The target was a cellulose synthase protein from Gammaproteobacteria, possibly just one domain of it. The binding site combined helices, strands and loops, with hydrophobic side chains lying among acidic and other polar ones.

Target sequence: MSNSFGSHLAYFSEQQCGRQWRAFLGALAEELAEQMSDDEIQSFMYVLGRRMGESVQPAEASTLEEMEAAANAIWADWNWGLVRFKDVQTSLEIIHDCAPFRAAFGAAGISWSGALLEGIYSRWFEAFGAGDDLVLRQIEIEEGEVDSYRYRLAHRSLFG

The starting design, a 70-residue helical minibinder: SDEDEEERKDRRQLFKYKFKLFLLKKAIDFLRSQGDPEKVPEVLKEYRKYKKKYDKLYRKIKRERDREDD

Co-folded model of the target and the binder:
């Protein structure tokens, strides 16, 4: 078990996945894992995420704070958690908490469900002006964080 | 009105340039100090391209605001 705070976050994340979908999504995740490698599933989920990001777009924004609020409006509507944008020295970090993916996809989805958000955020940040040479990629989360996903938006030359 | 819609589009485009410049500047600073300084000219060329576009649009918006103020 992670720390007590992590256990509370996991509980809330589990409550975000509606019961009517759990059996289907769980079975889907297991079948994907039997038919495809993790890399193939990650690629599939990334493309799915980009399609979702094209289909549902956040309100147009004129500041980073407005971008964050616009993204969070969608997440609140979907019950897919919340996001923070963190300005760090080399990049913008995107920290998404309380996503319902472990509840939806189960253990089979742990290694690849983050690619879904990678696709969504990639599409959204392109619309906000960060495209071409600016790329978004998933990065490791801190120890003890559950149902949390981190991404880094930076120039491609910073990725070796 | 058409003028209000054009102003909103210009301000959104200005932010898009600003956001790209923000990330490009971080890349340049990193490459100079901690990364591959030989890559700086390429990124700096991108930065100057968008900085010019940003400055032009900024001046357009400022001129339009100045004409509205007495």
């Amino acid at each position: 078990m992670s720390n007590s705070f992590g256990s509370h976050l996991a509980y809330f994340s589990e409550q975000q996945c509606g019961r009517q979908w759990r059996a289907f999504l769980g079975a889907l995740a297991e079948e994907l894992a039997e038919q495809m490698s993790d890399d193939e599933i990650q690629s599939f989920m990334y493309v799915l995420g980009r399609r979702m990001g094209e289909s549902v777009q956040p309100a147009e924004a004129s500041t980073l704070e407005e971008m964050e609020a616009a993204a969070n409006a969608i997440w609140a509507d979907w019950n897919w958690g919340l996001v923070r944008f963190k300005d760090v020295q080399t990049s913008l970090e995107i920290i998404h908490d309380c996503a319902p993916f472990r509840a939806a996809f189960g253990a089979a989805g742990i290694s690849w469900s983050g690619a879904l958000l990678e696709g969504i955020y990639s599409r959204w940040f392109e619309a906000f002006g960060a495209g071409d040479d600016l790329v978004l990629r998933q990065i490791e989360i801190e120890e003890g964080e559950v149902d949390s996903y981190r991404y880094r938006l930076a120039h491609r030359s910073l990725f070796g | 009105s058409d003028e209000d819609e054009e102003e909103r589009k210009d301000r959104r485009q200005l932010f898009k340039y600003k956001f790209k410049l923000f990330l490009l500047k971080k890349a340049i600073d990193f490459l100079r100090s901690q990364g591959d300084p030989e890559k700086v000219p390429e990124v700096l060329k991108e930065y100057r391209k968008y900085k010019k576009k940003y400055d032009k649009l900024y001046r357009k918006i400022k001129r339009e605001r100045d004409r509205e103020d007495d």

Nothing was measured in a lab, so all structures and outcomes here are computed predictions. Each mutant was made from the incumbent, the best design up to that point, and compared with it. The binder residues discussed are all numbered below 50, and the target residues 60 or above.

## Mutant 1: Lys16Met/Lys26Gln

On the binder's first helix, Lys16 hydrogen-bonded to the backbone of target Ala127 and lay against Phe128 and Gly129. Lys26 formed a salt bridge with target Asp87, hydrogen-bonded to the Val88 and Gln89 backbone and ran along Thr90 and Ser91.

Swapping both was expected to reduce affinity sharply, and no reliable bound structure emerged. Losing the lysines' charged tips may have undone these polar anchors, though the blame could not be divided.

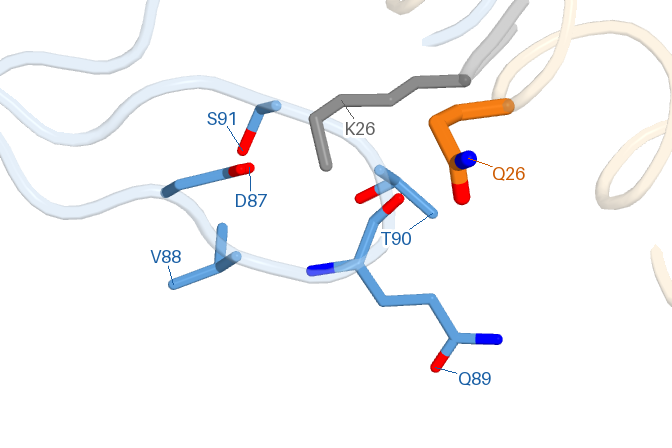
Lys26Gln beside target residues Asp87 to Ser91, with the old side chain gray, the new one orange and the target's residues blue. Dashes in these pictures mark polar contacts in a single prediction; the description keeps to bonds found in a majority of the models.

## Mutant 2: Arg12Tyr/Gln34His

Binder Arg12 made a salt bridge with Glu60 in a target loop, while Gln34 only grazed Gln89.

Predicted affinity stayed about the same, and the incumbent stood. Tyr12 rested on Glu60, and His34 found no lasting partner. Binder Arg8 took over the salt bridge, which may have covered the loss.

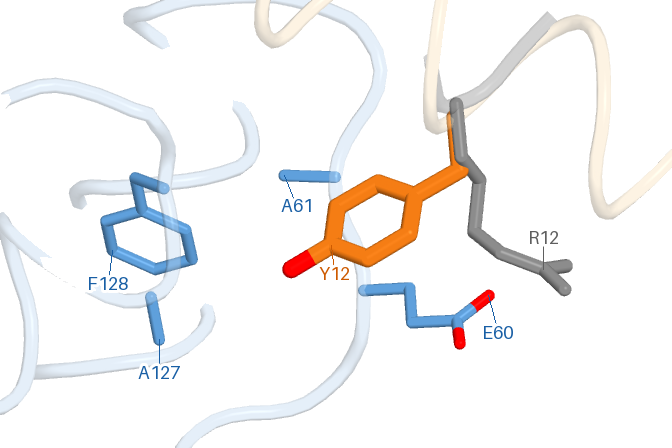
Arg12Tyr with target Glu60, Ala61, Ala127 and Phe128.

## Mutant 3: Leu23Lys/Leu31Met

Binder Leu23 nestled against the target's strand residues Leu134 and Leu153, and Leu31 touched Ser157.

A large drop in affinity was expected, and the binder could not be placed with confidence. Putting a charge against two leucines was the likelier cause, but neither swap was tested alone.

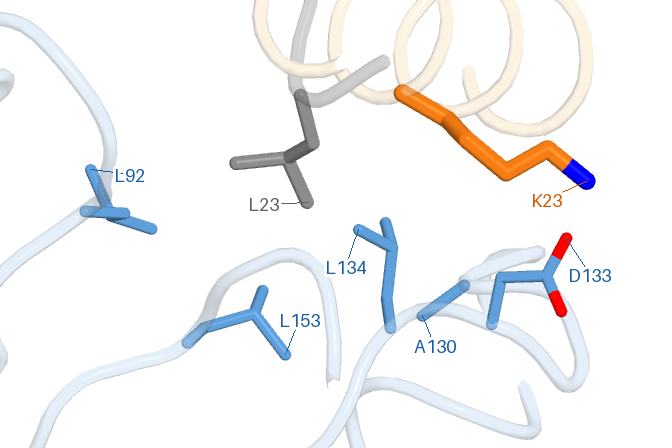
Leu23Lys among target Leu92, Ala130, Asp133, Leu134 and Leu153.

## Mutant 4: Phe15His/Phe19Tyr

Binder Phe15 covered target Ser62, Thr63 and Met67. One turn along, Phe19 sat in a hydrophobic pocket formed by Met67, Leu92, Phe125, Phe128, Ala130 and Leu153.

This pair was expected to reduce affinity greatly and gave no dependable complex. Both swaps added polar atoms, which are costly to bury without hydrogen-bond partners.

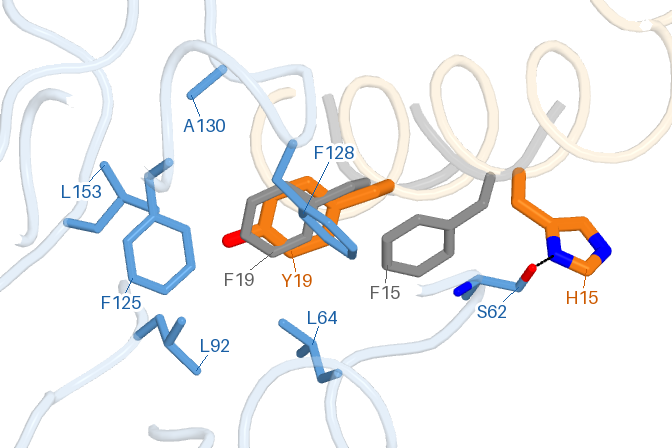
Phe15His and Phe19Tyr with target residues including Ser62, Leu92, Phe125 and Leu153.

## Mutant 5: Lys26Phe

This swap changed only binder Lys26, the partner of target Asp87 and the neighboring backbone.

Expected affinity fell steeply, and the binding mode became uncertain. A phenyl ring can form neither the salt bridge nor the hydrogen bonds, so the lysine's amino group probably mattered, although the ring's bulk may also have hurt.

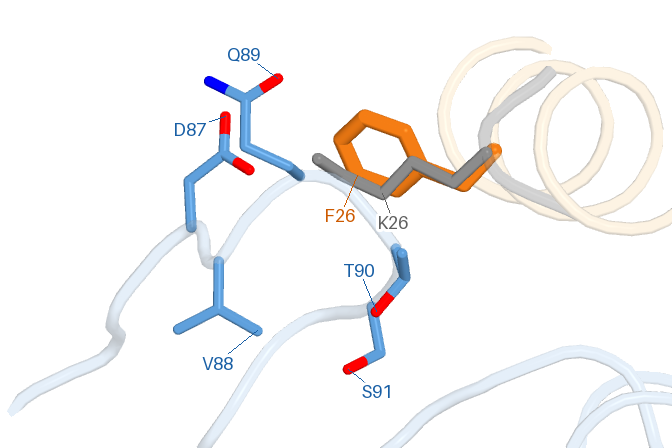
Lys26Phe next to target Asp87, Val88, Gln89, Thr90 and Ser91.

## Mutant 6: Ala27Val/Glu46Arg

Binder Ala27 touched target His155. From the second helix, Glu46 hydrogen-bonded to the same histidine while sitting near the like-charged Asp133.

The mutant was expected to reduce affinity and was dropped. Val27 added contact with Leu134, but Arg46 lost the hydrogen bond and only brushed Asp133. The Arg12 salt bridge and Phe19's contact with Ala130 also disappeared as other contacts formed, suggesting that the larger side chains had shifted the binder.

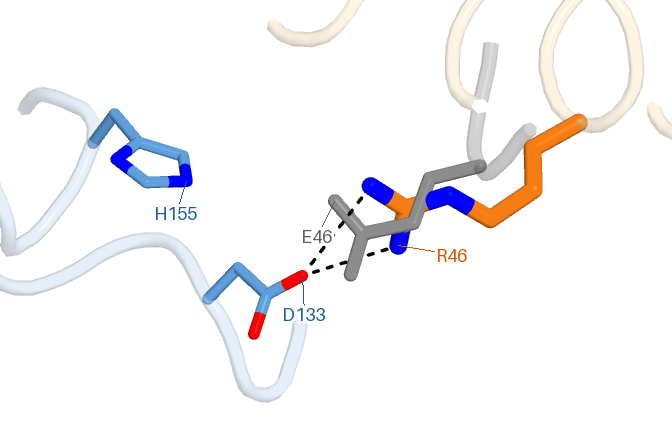
Glu46Arg near target Asp133 and His155.

## Mutant 7: Arg12Trp

Binder Arg12, paired with target Glu60, was this time swapped alone.

No real change in affinity was expected, so the incumbent remained. Trp12 spread over Glu60, Ala61 and Phe128, and the broader contact apparently made up for the missing salt bridge.

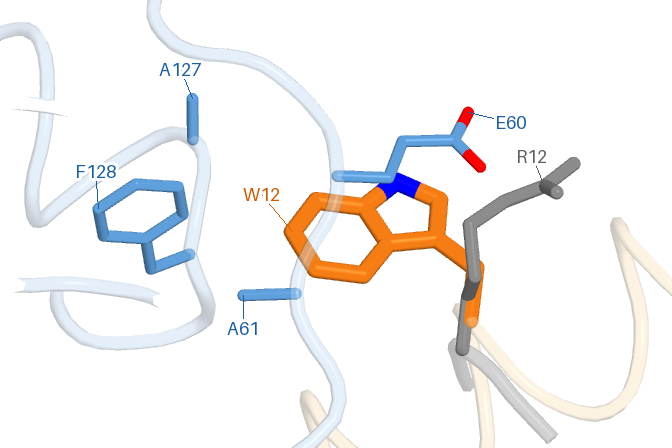
Arg12Trp with target Glu60, Ala61, Ala127 and Phe128.

## Mutant 8: Phe22Lys/Glu46Thr

Binder Phe22 leaned on target Asp87, and Glu46 lay between Asp133 and its hydrogen-bond partner His155.

These swaps left predicted affinity roughly level and were not kept. Lys22 formed a salt bridge with Asp87, and Thr46 removed the like-charge pairing. However, the His155 bond was gone and both Phe15 and Phe19 left Met67, so gains and losses may have cancelled.

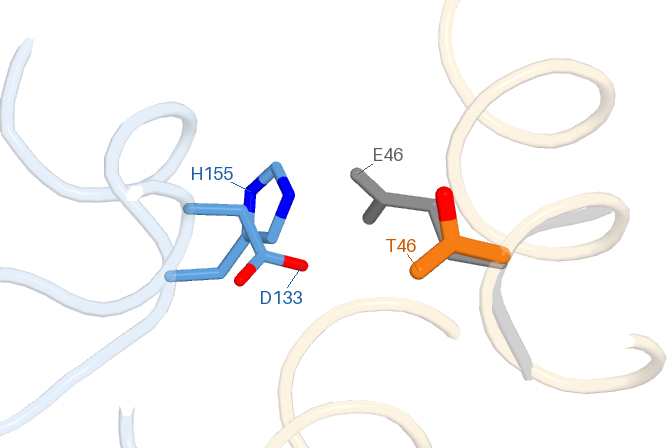
Glu46Thr near target Asp133 and His155.

## Mutant 9: Phe19Tyr

This swap added just a hydroxyl to binder Phe19, in the pocket lined by target Leu92, Phe125 and Leu153.

That was expected to reduce affinity drastically, and no trustworthy complex was modelled. The pocket probably lacked either the room or a polar partner for the hydroxyl. This swap alone could have accounted for mutant 4.

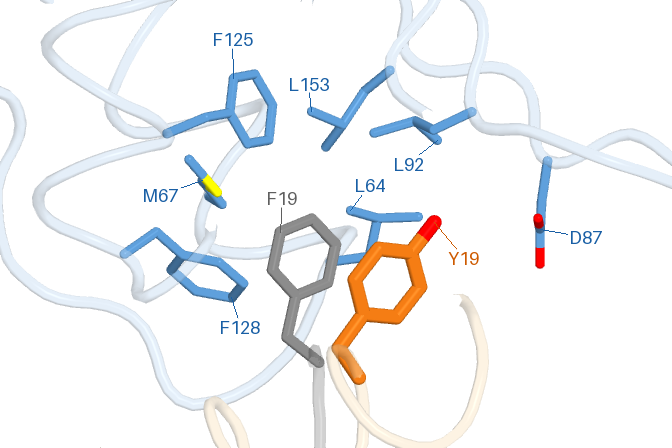
Phe19Tyr with target residues including Met67, Leu92, Phe125, Phe128 and Leu153.

## Mutant 10: Leu23Ile/Lys26Ile

Binder Leu23 met target Leu134 and Leu153, while Lys26 held Asp87 and the adjacent backbone.

Affinity was expected to be far lower, and the binder found no convincing position. Every replacement of Lys26 had now accompanied a large loss, pointing again to its polar bonds. The effect of Ile23 could not be separated.

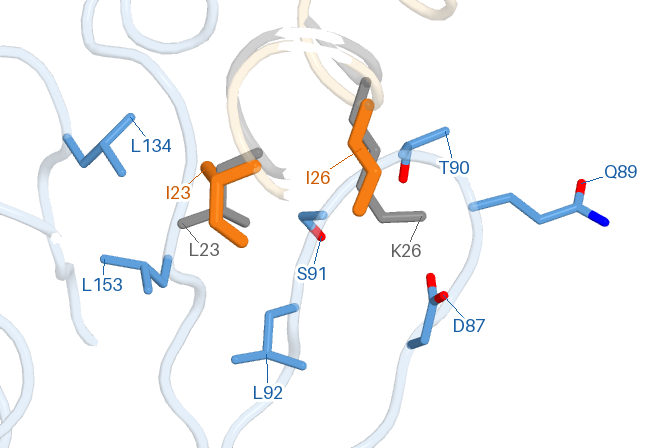
Leu23Ile and Lys26Ile with target residues including Asp87, Ser91, Leu134 and Leu153.

## Mutant 11: Leu31His

Toward the end of the binder's first helix, Leu31 rested against target Ser157.

The swap was expected to enhance affinity, and this mutant became the incumbent. His31 kept that contact, added a hydrogen bond to Ser157 and reached Leu158. A ring with polar nitrogens seemed to suit the serine better than a purely hydrocarbon side chain had.

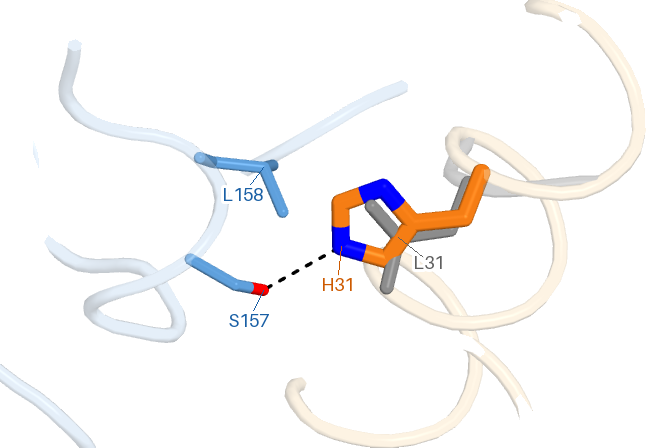
Leu31His beside target Ser157 and Leu158.

## Mutant 12: Ala27Ile/Glu46Asp

In the new incumbent, binder Ala27 and Glu46 both contacted target His155, the latter by a hydrogen bond. Glu46 also touched Asp133.

The pair was expected to reduce affinity severely and yielded no credible bound arrangement. Isoleucine may have crowded His155, or the shorter aspartate may have lost the bond while keeping the repulsive charge.

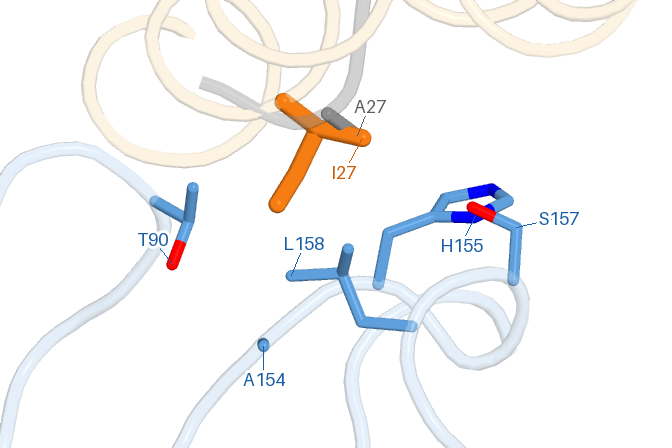
Ala27Ile with target Thr90, Ala154, His155, Ser157 and Leu158.

## Mutant 13: Phe15Ile/Phe19Tyr

Binder Phe15 lay across target Ser62, Thr63, Leu64 and Met67, and Phe19 occupied the hydrophobic pocket.

Predicted affinity plunged, with the binder's placement unresolved. Because Tyr19 had done as much by itself, this mutant revealed little about Ile15.

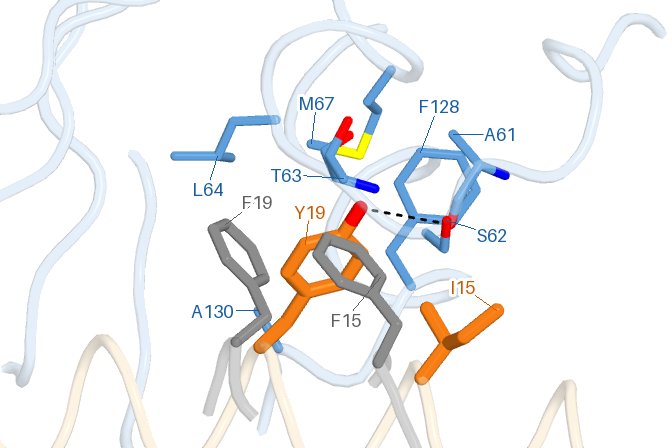
Phe15Ile and Phe19Tyr with target residues including Ser62, Leu64, Met67 and Phe128.

## Mutant 14: Val43Glu/Glu46Asp

On the binder's second helix, Val43 pressed against target His155, and Glu46 hydrogen-bonded to it.

Together the swaps were expected to reduce affinity by a wide margin. Glu43 hydrogen-bonded to Ser157 instead, while Asp46 made no steady contact. On the first helix, Phe15 and Phe19 left Met67 and Lys16 lost its backbone bond. Releasing His155 from both positions may have unsettled the fit.

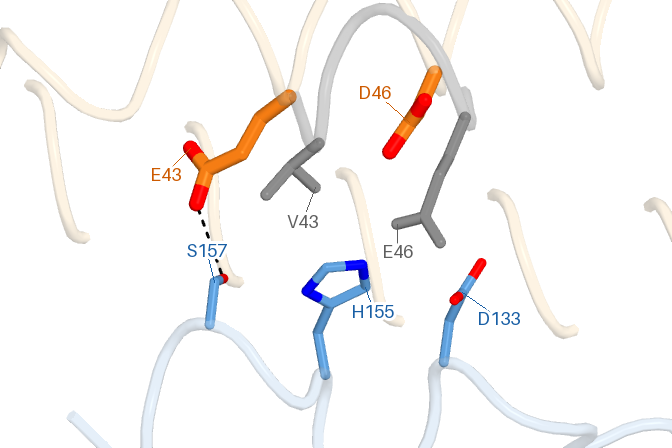
Val43Glu and Glu46Asp near target Asp133, His155 and Ser157.

## Mutant 15: Arg12Phe/Lys39Arg

Binder Arg12 still paired with target Glu60. At the site's other end, Lys39 on the second helix scarcely reached Ser157.

An enhancement of affinity was expected, and both swaps passed into the incumbent. Phe12 lay on Glu60 and Phe128, Phe15 also reached Phe128, and Arg39 hydrogen-bonded to the Ser157 backbone, although Lys16 lost its bond to Ala127. Tighter contact at both ends may have helped. Other aromatics at position 12 had brought no gain, and neither swap could be credited alone.

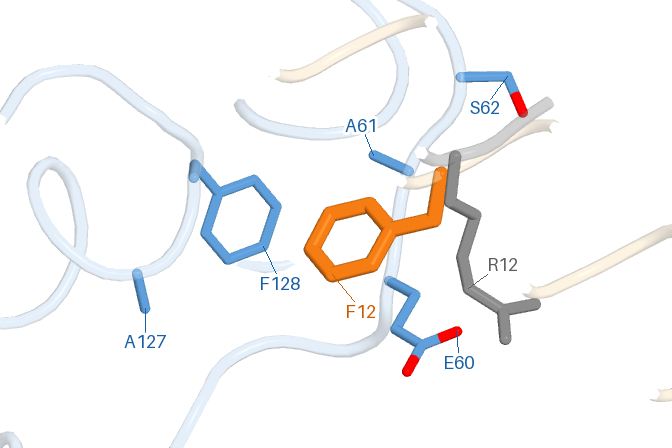
Arg12Phe with target Glu60, Ala61, Ser62, Ala127 and Phe128.

## Mutant 16: Arg39His

This swap replaced binder Arg39, which hydrogen-bonded to the backbone of target Ser157.

Affinity was expected to be essentially unchanged, and Arg39 stayed. His39 touched Ser157 without the hydrogen bond, suggesting that the bond was dispensable so long as contact remained.

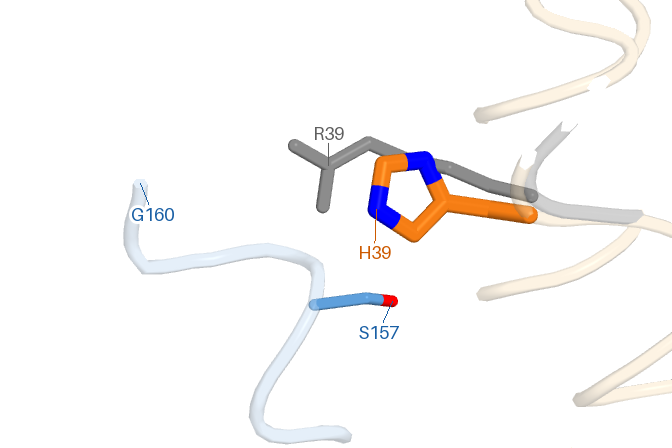
Arg39His beside target Ser157 and Gly160.

## Mutant 17: Phe19Leu/Phe30His

Binder Phe19 now contacted target Leu64, Leu92, Phe125, Ala130 and Leu153, while Phe30 lay against Thr90 and Leu158.

The mutant was expected to enhance affinity and took over as incumbent. Leu19 touched only Phe125 and Ala130, and His30 kept the old ring's partners. Leu23 gained Ser91, and Ala27 gained Leu158. A smaller, still nonpolar residue in the pocket may have let the helix settle closer, but the contacts did not clearly explain the gain or show which swap produced it.

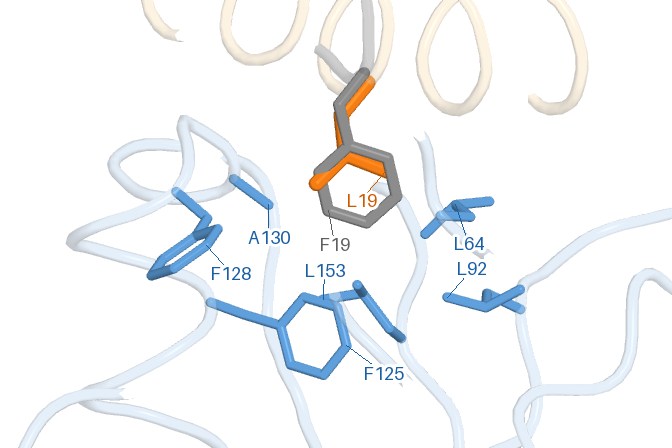
Phe19Leu among target Leu64, Leu92, Phe125, Phe128, Ala130 and Leu153.

## Mutant 18: Leu19Trp/Ala27Met

Binder Leu19 touched target Phe125 and Ala130, and Ala27 sat against His155 and Leu158.

Enlarging both was expected to reduce affinity substantially. Yet Trp19 reached more of the pocket and hydrogen-bonded to the Phe128 backbone, while Met27 kept alanine's partners. Lys20 traded its Asp132 salt bridge for one with Asp133, Phe15 left Met67, and Lys26 left Ser91. The added bulk may have displaced the helix, so richer local contact need not have meant a better fit.

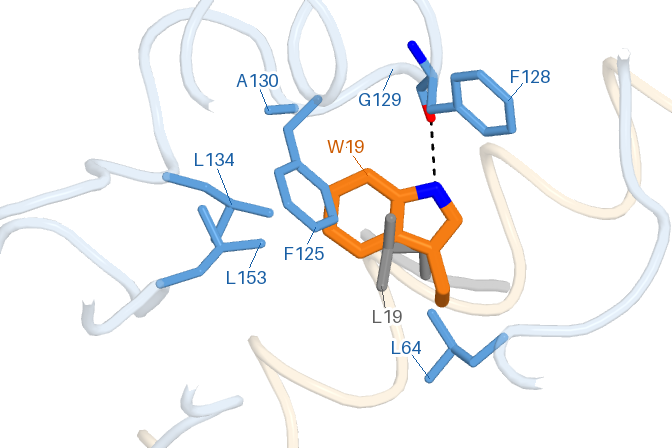
Leu19Trp with target residues including Phe125, Phe128, Ala130, Leu134 and Leu153.

## Mutant 19: Phe15Glu/Glu46Asn

Binder Phe15 by now spanned target Ala61 through Leu64, plus Met67 and Phe128. Glu46 remained near the like-charged Asp133.

A major reduction in affinity was expected, leaving the incumbent in place. Glu15 retained only Ser62, and Leu19 moved from Phe125 to Phe128. Asn46 hydrogen-bonded to Asp133, but that probably could not offset replacing a broad hydrophobic contact with a charge.

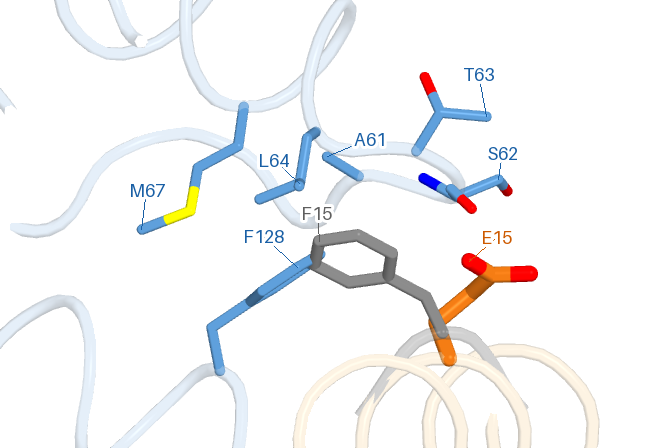
Phe15Glu with target Ala61, Ser62, Thr63, Leu64, Met67 and Phe128.

## The final design

Mutant 17 was the overall best, carrying Arg12Phe/Phe19Leu/Phe30His/Leu31His/Lys39Arg. Its interface was modelled with confidence, and its expected affinity was far above that of the starting design.

Final sequence: SDEDEEERKDRFQLFKYKLKLFLLKKAIDHHRSQGDPERVPEVLKEYRKYKKKYDKLYRKIKRERDREDD

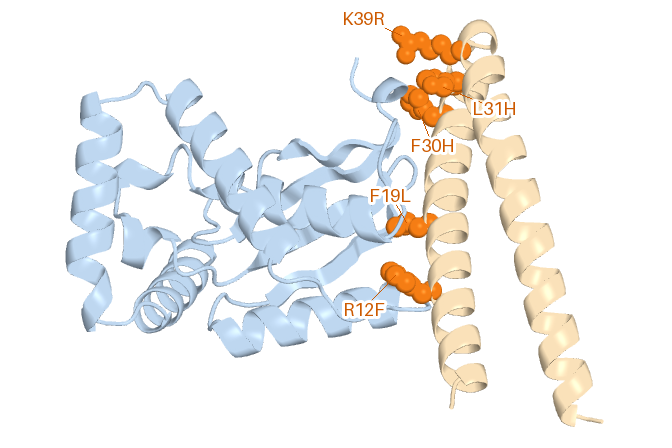
The final complex, with the target pale blue, the binder pale orange and the side chains that differ from the start as orange spheres.

## What this target wanted from a binder

The predictions favored a helix with a nonpolar center: Phe15 across target Ala61 to Leu64 and Met67, leucine or phenylalanine at position 19 against Phe125 and Ala130, and Leu23 against Leu134 and Leu153. Beside these, they favored Lys26 for its bonds to target Asp87 and the nearby backbone, and a small residue at position 27 facing His155.

The edges allowed more choice. Histidine at binder position 31, hydrogen-bonded to target Ser157, was the only swap expected to enhance affinity on its own. Position 12 accepted arginine or an aromatic ring, position 39 arginine or histidine, and His30 was at least compatible with a gain. No mutant that altered Glu46 improved on its incumbent, despite the nearby Asp133.

The clearest things to avoid, each predicted in isolation, were tyrosine at binder position 19 and phenylalanine in place of Lys26. Paired swaps also argued, less directly, against a charge at position 15, 23 or 43, other uncharged residues at 26, aspartate at 46, and extra bulk at 19 or 27.